# Side-chain replacements in an antibody against a YceI family protein

How can an antibody cover exposed hydrocarbon without stranding the polar groups beside it? That is the problem posed by this site on a YceI family protein from Burkholderiales, where methionines, valines and aromatic rings lie among acidic side chains and backbone amides.

Target sequence: MSRSALSLALAATVAATAANAQTVVRDGSEIAFTTRQMGVPVDGRFTQWQAQMRFDPKNPATGSVSFTIDTGSASFGASETDAEVKKPEWFYVVKFPRASFTSTGIQATGPGRYAVAGQLTIKGKAQPLTVPVQLAGDTASGSFAIKRLAFDIGSGDWADTSMVADEVQVRFKLKLAGLPK

Starting antibody Fv: VH: QVQLVQSGAEVKKPGASVKVSCKASGYTSTNYLFHWVRQAPGQGLEWMGTIIVKSGATNYAQKFQGRVSMTRDTSTSTVYMELSSLRYEDTAVYYCARVEYLYDKSTKEYYLSESDYWGQGTLVTVSS VL: QSVLTQPASVSGSPGQSITISCTGTSSDFGPNAEVSWYQQHPGKAPKLMIYENSKRPSGVSSRFSGSKSGNTASLTISGLQAEDEADYYCFSILFFPFGVFGGGTKLTVL

Co-folded model of the target and the binder:
Amino acid sequence: MSRSALSLALAATVAATAANAQTVVRDGSEIAFTTRQMGVPVDGRFTQWQAQMRFDPKNPATGSVSFTIDTGSASFGASETDAEVKKPEWFYVVKFPRASFTSTGIQATGPGRYAVAGQLTIKGKAQPLTVPVQLAGDTASGSFAIKRLAFDIGSGDWADTSMVADEVQVRFKLKLAGLPK
Amino acid sequence: QVQLVQSGAEVKKPGASVKVSCKASGYTSTNYLFHWVRQAPGQGLEWMGTIIVKSGATNYAQKFQGRVSMTRDTSTSTVYMELSSLRYEDTAVYYCARVEYLYDKSTKEYYLSESDYWGQGTLVTVSS
Amino acid sequence: QSVLTQPASVSGSPGQSITISCTGTSSDFGPNAEVSWYQQHPGKAPKLMIYENSKRPSGVSSRFSGSKSGNTASLTISGLQAEDEADYYCFSILFFPFGVFGGGTKLTVL
């Protein structure tokens, strides 16, 4: 019989070195999208959203990005359309009031260019997405496409893409404060 | 040649319902939407709603939500508009208008036809 | 409710050109919005004169032309004739095919 003292391996939890936090300046920032109805482009935007960002251009892999979008803030400037997109067939805002993007990695792809990998969740459906970003001065911008039906946006009778296209182009322009020099 | 023939004029009392039919004649595809549009005496055109024939999907003007129902019967090439809880202000000529959408294989996009297909109009009079 | 704004009336003499305006909000008439124009004579169903901002259906006179710049669409009728006396409506389809008409313009040919 031997009494071995239980060696607890003390895993030193080193807090990951986080990049400095940034804030998004709402003036000069926009999250917009273009959909198509019978070949005609239709523009919309989200008027309420928030972001949490930590980014160091010298160490992009240490950064993180998180967005939360109020789905009830989708605006086409027409009351009928704005009301329709809140319904269960579309965003189902009562059940899913928020969409989100959470980064899983950030890589530099060139001078002032980055690829932000993450998960986009809309209507409870998560899809992987890598977002190309151009950082110029204090402004991060870019565009990417999504497939609306992968998120059940326009379900049931509206799943027919002959009326509303599956592809949606998303555009963003984010004015940032607190970027490292 | 496409013709849209609507049901005949109707006189209704306040609180009643009316159902107007619109039948397409001639050979057509199934890629249509129909608008229902009304015009009160001396007034302009007012869009009431749209039905997509292929899917049966409908969208209504907010003013008519809860009082209007649009349906189709693809076997008879007929669309219907029913307006309930009729008021004196619902006195109008009711039109159906058909828009065809076509698929361009080279662009892989749908687009609207140049076609101008309107029914002759149906007068609905609401009086006590 | 979205409404496209048109002048209530316009007038012109035979042989002149006239222009009817149709103004919406940026969401009604964003840079990609497509506008149609309808002519309506008394007691008749409307007739499509212009679609996709500027295109004419087969059988519509080249005296009718359309354009759109920003939030304003225009219908121009050249070589005005007595039979052009009618009501004119602009129309646009919003997303999820919600339609919106202008208030209409009465054209008088003097």
């Amino acid at each position: 019989m031997s009494r071995s003292a239980l060696s607890l391996a003390l895993a030193a939890t080193v807090a990951a070195t986080a990049a400095n936090a940034q804030t998004v300046v709402r003036d000069g920032s926009e999250i917009a999208f273009t959909t198509r109805q019978m070949g005609v482009p239709v523009d919309g935007r989200f008027t309420q959203w928030q972001a949490q960002m930590r980014f160091d251009p010298k160490n992009p892999a240490t950064g993180s990005v998180s967005f939360t979008i109020d789905t009830g803030s989708a605006s086409f400037g027409a009351s009928e359309t704005d009301a329709e997109v809140k319904k269960p067939e579309w965003f189902y805002v009562v059940k899913f009031p928020r969409a989100s993007f959470t980064s899983t990695g950030i890589q530099a792809t060139g001078p002032g260019r980055y690829a932000v990998a993450g998960q986009l969740t809309i209507k409870g459906k998560a899809q992987p997405l890598t977002v190309p970003v151009q950082l110029a001065g204090d402004t991060a911008s870019g565009s990417f496409a999504i497939k609306r039906l992968a998120f059940d946006i326009g379900s049931g009778d509206w799943a027919d893409t002959s009326m509303v296209a599956d592809e949606v182009q998303v555009r963003f322009k984010l004015k940032l404060a607190g970027l490292p020099k | 040649q496409v013709q849209l023939v609507q049901s005949g004029a109707e006189v209704k009392k306040p609180g009643a319902s009316v159902k107007v039919s619109c039948k397409a004649s001639g050979y057509t595809s199934t890629n249509y939407l129909f608008h229902w549009v009304r015009q009160a005496p001396g007034q302009g055109l007012e869009w009431m709603g749209t039905i997509i024939v292929k899917s049966g999907a409908t969208n209504y003007a907010q003013k008519f939500q809860g009082r209007v129902s649009m349906t189709r019967d693809t076997s008879t090439s007929t669309v219907y508009m029913e307006l309930s809880s009729l008021r004196y202000e619902d006195t109008a000529v009711y039109y159906c208008a058909r828009v065809e959408y076509l698929y361009d294989k080279s662009t892989k996009e749908y687009y609207l036809s140049e076609s101008d297909y309107w029914g002759q109009g149906t007068l609905v009079t609401v009086s006590s | 409710q979205s409404v496209l704004t048109q002048p209530a009336s316009v007038s012109g003499s035979p042989g002149q050109s006239i222009t009817i305006s149709c103004t919406g909000t940026s969401s009604d008439f964003g840079p990609n919005a497509e506008v149609s124009w309808y002519q309506q004579h008394p007691g008749k169903a409307p007739k499509l004169m212009i679609y996709e901002n500027s295109k004419r259906p087969s059988g519509v006179s080249s005296r009718f032309s359309g354009s759109k710049s920003g939030n304003t669409a225009s219908l121009t009728i050249s070589g005005l004739q007595a039979e052009d006396e009618a009501d004119y409506y602009c129309f646009s389809i919003l997303f999820f095919p919600f339609g919106v008409f202008g208030g209409g313009t009465k054209l008088t040919v003097l």

All structures and all gains, losses and ties described here are computed, not measured. Numbering is sequential along each chain. Antibody residues are labelled VH or VL, and unlabelled residues belong to the target. Each design modifies the working design, the best so far, and is compared with it.

## VH Y110F + VL N32Y

In CDR-H3, VH Y110 lies against M38 and S162 and shares a backbone hydrogen bond with G39. In CDR-L1, VL N32 touches P41. With both replaced, predicted affinity decreases sharply.

The model yields no reliable binding arrangement, so we cannot tell whether the lost hydroxyl, the added ring or both are responsible. We keep the starting antibody.

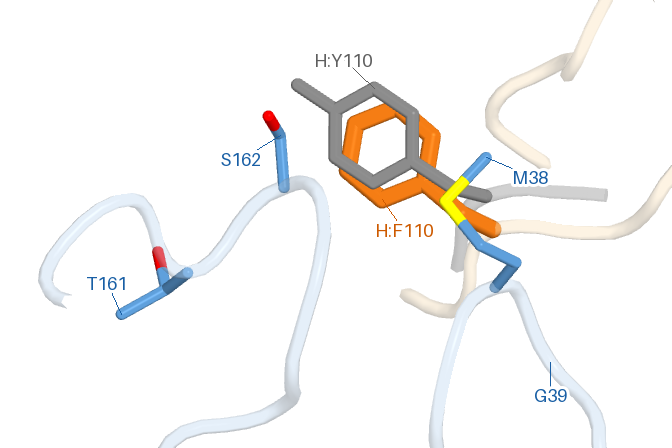
VH Y110F near target M38, G39 and S162, with the old side chain gray, the new one orange and target residues blue. Throughout, dashed lines are the polar contacts of just the one model drawn; the text goes by what most predictions agree on, which may be fewer bonds.

## VL F96L

VL F96, in CDR-L3, hydrogen-bonds to Q37 through its backbone but makes no steady side-chain contact. Leucine is strongly favored by the calculation, and this becomes the working design.

VL L96 keeps the hydrogen bond and settles against E84, W90 and W158. A smaller, branched side chain probably fits beside the tryptophans where a flat ring cannot. Elsewhere, VH K54 gains a salt bridge to D160, while VH Y110 loses its bond to G39.

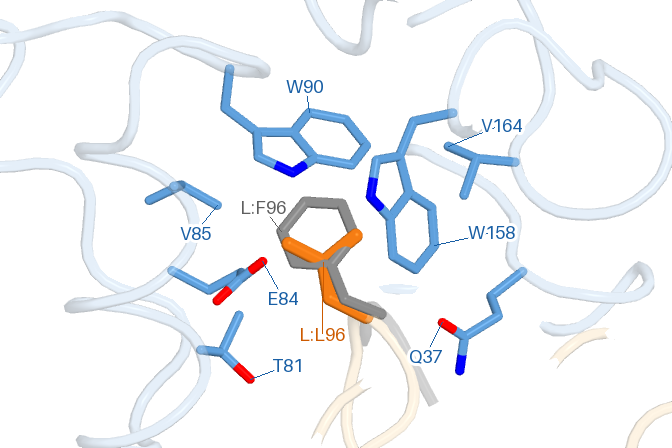
VL F96L with target Q37, E84, W90 and W158.

## VH K54Y

VH K54, in CDR-H2, rests on D160 and pairs with its charge. With tyrosine here, computed binding goes down steeply.

The ring still touches D160 but cannot form a salt bridge, a likely source of the penalty. Contacts with M38, V40 and E80 also disappear elsewhere. The lysine stays.

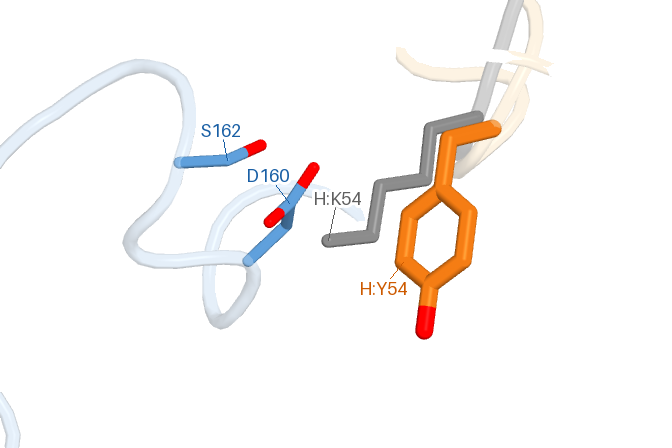
VH K54Y beside target D160 and S162.

## VH T58K + VL P97F

VH T58 only grazes W158, while VL P97 sits against Q37 and W158. Predicted affinity increases, and both replacements enter the working design.

VL F97 retains the proline's partners and also reaches M38 and M163, whose flexible side chains suit an aromatic face. VH K58 stays marginal. The contacts point toward the phenylalanine, but neither replacement is tested alone. Meanwhile, VH A57 gains contact with D157 and M163, and VH K54 loses its packing on D160.

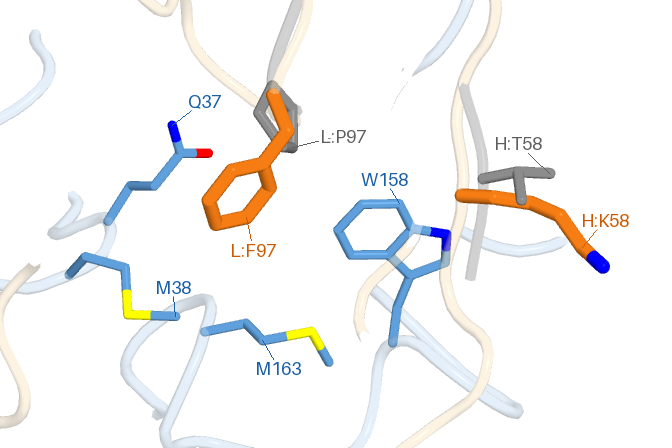
VL P97F + VH T58K with target Q37, M38, W158 and M163.

## VH E109Y

VH E109, in CDR-H3, forms a salt bridge with R36. Tyrosine leaves computed binding about level and is not adopted.

The ring spreads across R36, M38, G39, S162 and A165, but the charge pair is gone, as is the bond from VH Y110 to G39, which the working design had regained. Broader packing may simply offset the polar losses.

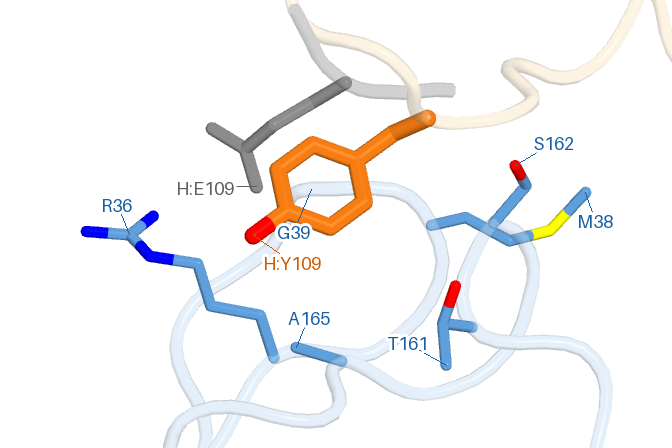
VH E109Y with target R36, M38, G39, S162 and A165.

## VH E109Y + VH E114D

The partner of R36 again becomes tyrosine, now alongside a shortening of VH E114, which has no lasting target contact. Predicted affinity is essentially unchanged, so both glutamates remain.

The tyrosine covers the same patch, and VH D114 stays clear of the target. Comparison with the previous design suggests that this acid's length matters little.

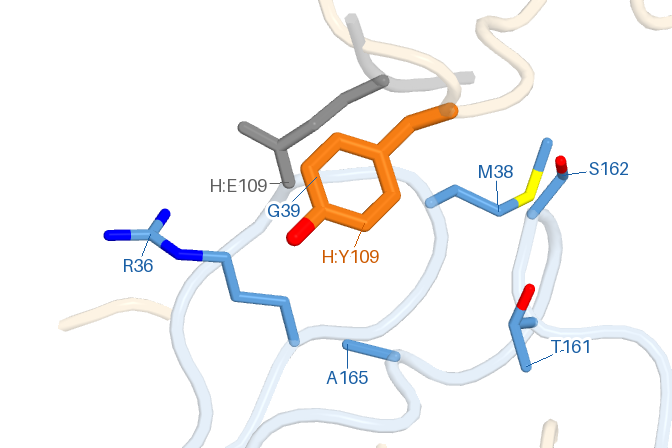
VH E109Y, from the paired design, with target R36, M38 and S162.

## VH S55V + VH L112Y

VH S55 hydrogen-bonds to the backbone of D157, and VH L112 leans on M38. The calculation neither favors nor disfavors the pair, and the working design stands.

Valine gives up the hydrogen bond and touches D160, while tyrosine keeps the M38 contact. Both positions may be permissive, although opposing effects could cancel.

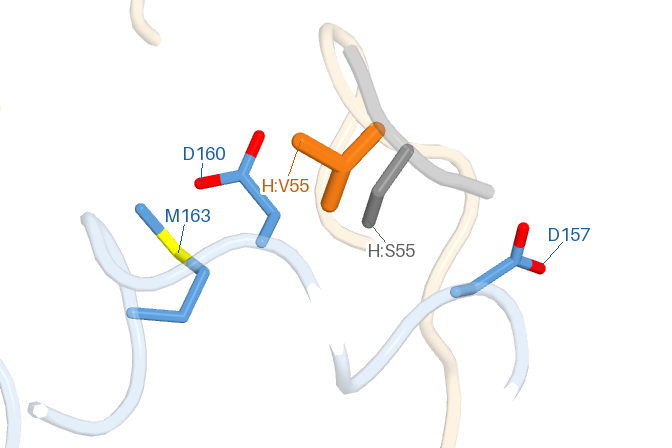
VH S55V near target D157, D160 and M163.

## VL I93L

VL I93 makes only glancing contact with Q37. Computed binding holds steady with leucine, which we do not retain.

The isomer is equally peripheral, so moving a branch probably changes little that the target encounters.

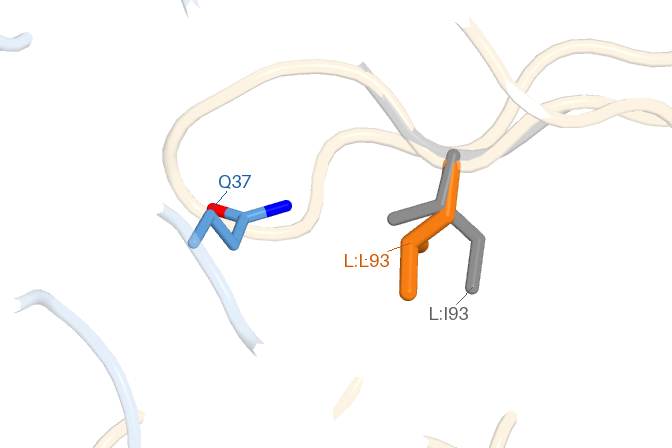
VL I93L near target Q37.

## VH G56N

VH G56 just brushes D157. Asparagine has no clear effect on predicted affinity, and glycine is kept.

The new amide hardly engages D157, although neighboring VH S55 picks up contact with D160. Without a partner, an added polar group presumably contributes little.

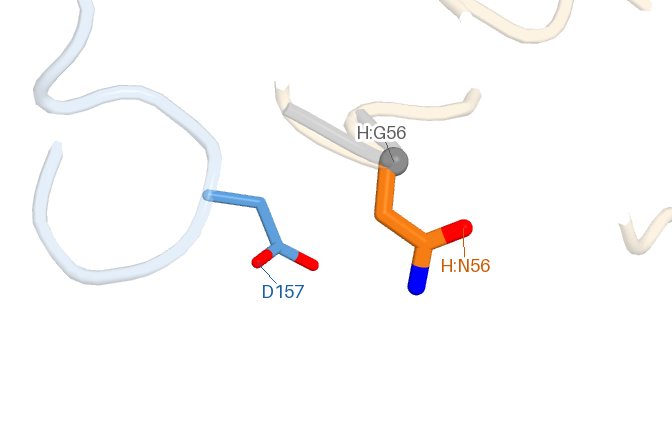
VH G56N near target D157.

## VL F98D

VL F98 lies along a target helix, touching E80, T81 and E84. Aspartate is disfavored by the calculation and is dropped.

VL D98 hydrogen-bonds to T81, but it loses E84 and brings negative charge close to E80. Repulsion and reduced coverage probably outweigh the new bond. An acidic helix can still offer a ring useful surface, since glutamate has methylene groups beneath its charge.

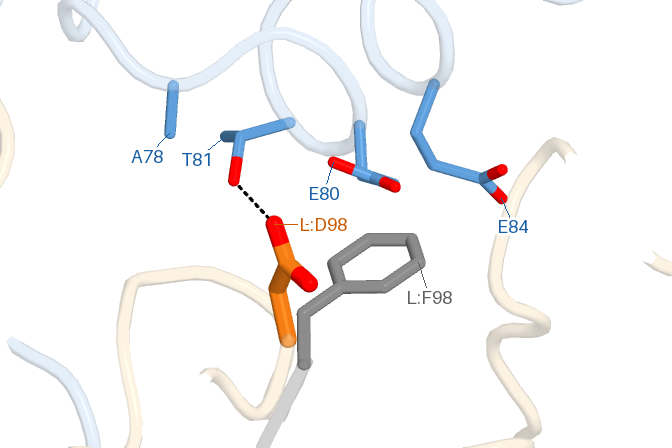
VL F98D against target E80, T81 and E84.

## VL L96P

VL L96 combines its backbone bond to Q37 with packing on E84, W90 and W158. With proline, computed binding stays much the same, and leucine remains.

Proline keeps all that packing but, having no backbone NH, loses the bond. New hydrogen bonds from VL S2 to E80 and VL N32 to D43 may compensate. Together with the phenylalanine result, this suggests that compact aliphatic shape matters here.

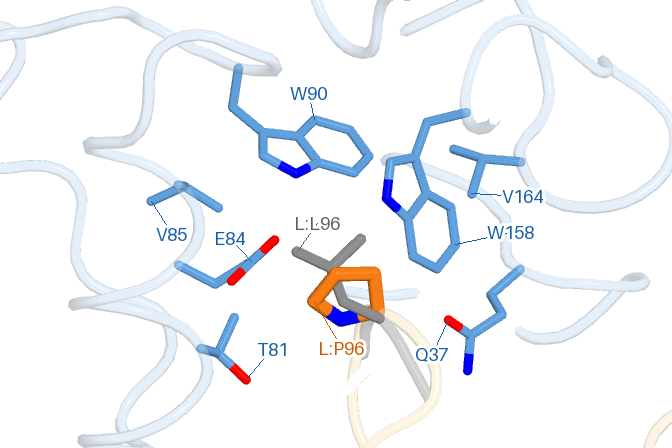
VL L96P with target Q37, E84, W90 and W158.

## VH I52T + VL F95Y

VH I52 touches M163. VL F95 nestles among T35, Q37, V42, F76, T81 and V164, with a backbone hydrogen bond to T81. Predicted affinity decreases, so neither replacement is kept.

The contacts persist, and tyrosine even adds a hydrogen bond to T35, so they do not explain the decline. Moving a hydroxyl out of water could be costly at either position, but the pair cannot tell us which.

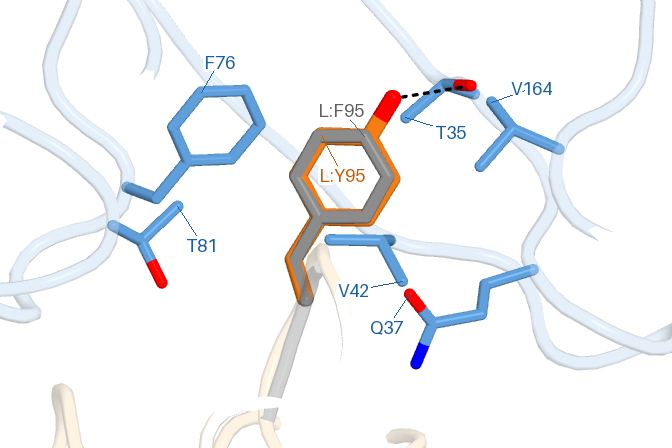
VL F95Y among target T35, Q37, V42, F76, T81 and V164.

## VH L112N + VL S27E

VH L112 contacts M38, while VL S27, in CDR-L1, skims G77 and A78. The pair is neutral in the calculation and is set aside.

Asparagine still reaches M38, and glutamate touches S79. Both tyrosine and asparagine have now appeared at VH 112 without clear penalty, suggesting tolerance, though each comes with a second replacement.

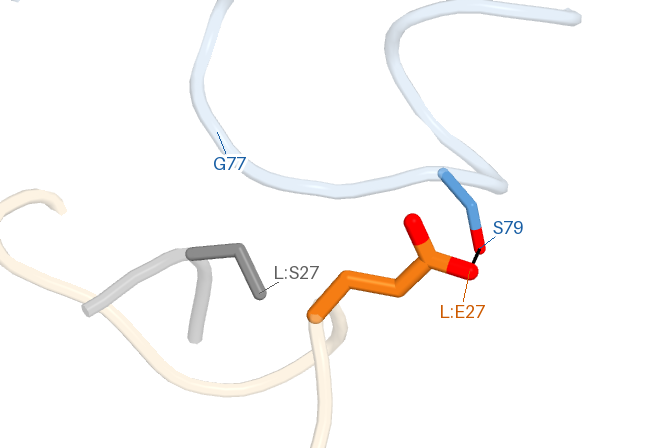
VL S27E near target G77 and S79, with the old binder superimposed on the new pose.

## VL F95N

Here the ring of VL F95, which spans the patch from T35 and V42 to F76 and V164, gives way to a small amide. Computed binding goes down, and phenylalanine stays.

Asparagine preserves the backbone bond to T81 but packs only against V42 and T81. This isolated replacement suggests that the patch needs a large nonpolar side chain.

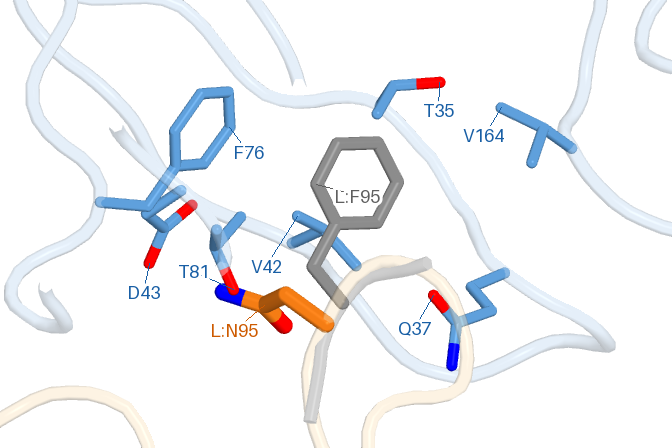
VL F95N with target T35, Q37, V42, F76, T81 and V164.

## VL S27G

VL S27 sits loosely beside G77 and A78. Removing its side chain leaves predicted affinity about where it was, so the working design is unchanged.

Glycine only grazes F76, G77 and A78. As with glutamate, the likely explanation is that this position lies at the rim of the interface.

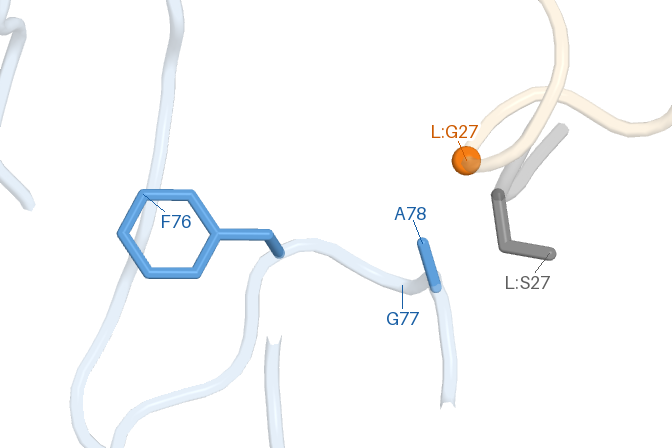
VL S27G near target F76, G77 and A78.

## What the predictions favor

The best design overall carries VL F96L + VH T58K + VL P97F. Its interface is modelled with confidence, and its predicted affinity is far above that of the starting antibody.

Final Fv: VH: QVQLVQSGAEVKKPGASVKVSCKASGYTSTNYLFHWVRQAPGQGLEWMGTIIVKSGAKNYAQKFQGRVSMTRDTSTSTVYMELSSLRYEDTAVYYCARVEYLYDKSTKEYYLSESDYWGQGTLVTVSS VL: QSVLTQPASVSGSPGQSITISCTGTSSDFGPNAEVSWYQQHPGKAPKLMIYENSKRPSGVSSRFSGSKSGNTASLTISGLQAEDEADYYCFSILFLFFGVFGGGTKLTVL

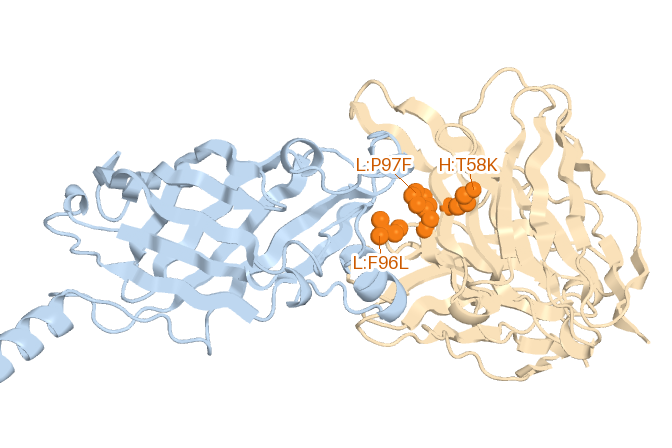
The final complex, with the target pale blue, the antibody pale orange and side chains that differ from the start as orange spheres.

The predictions favor a hydrophobic CDR-L3 as the core of the interface. VL 95 suits phenylalanine against V42, F76 and V164, and VL 96 suits compact leucine or proline beside W90 and W158. Phenylalanine at VL 97, adopted together with VH K58, reaches M38 and M163, while phenylalanine at VL 98 covers the helix from E80 to E84. Backbone hydrogen bonds to Q37 and T81 accompany this packing.

Around that core, the calculations support keeping lysine at VH 54, although its salt bridge to D160 is absent from the final model. They accept either a charge pair or aromatic packing from VH 109 to R36. VH 55, 56, 112 and 114 and VL 27 and 93 appear tolerant of the replacements tried.

They argue against an acid at VL 98, a small polar residue at VL 95, phenylalanine at VL 96 and tyrosine at VH 54. The pairs VH Y110F + VL N32Y and VH I52T + VL F95Y are also best avoided, though the responsible member of each remains unknown.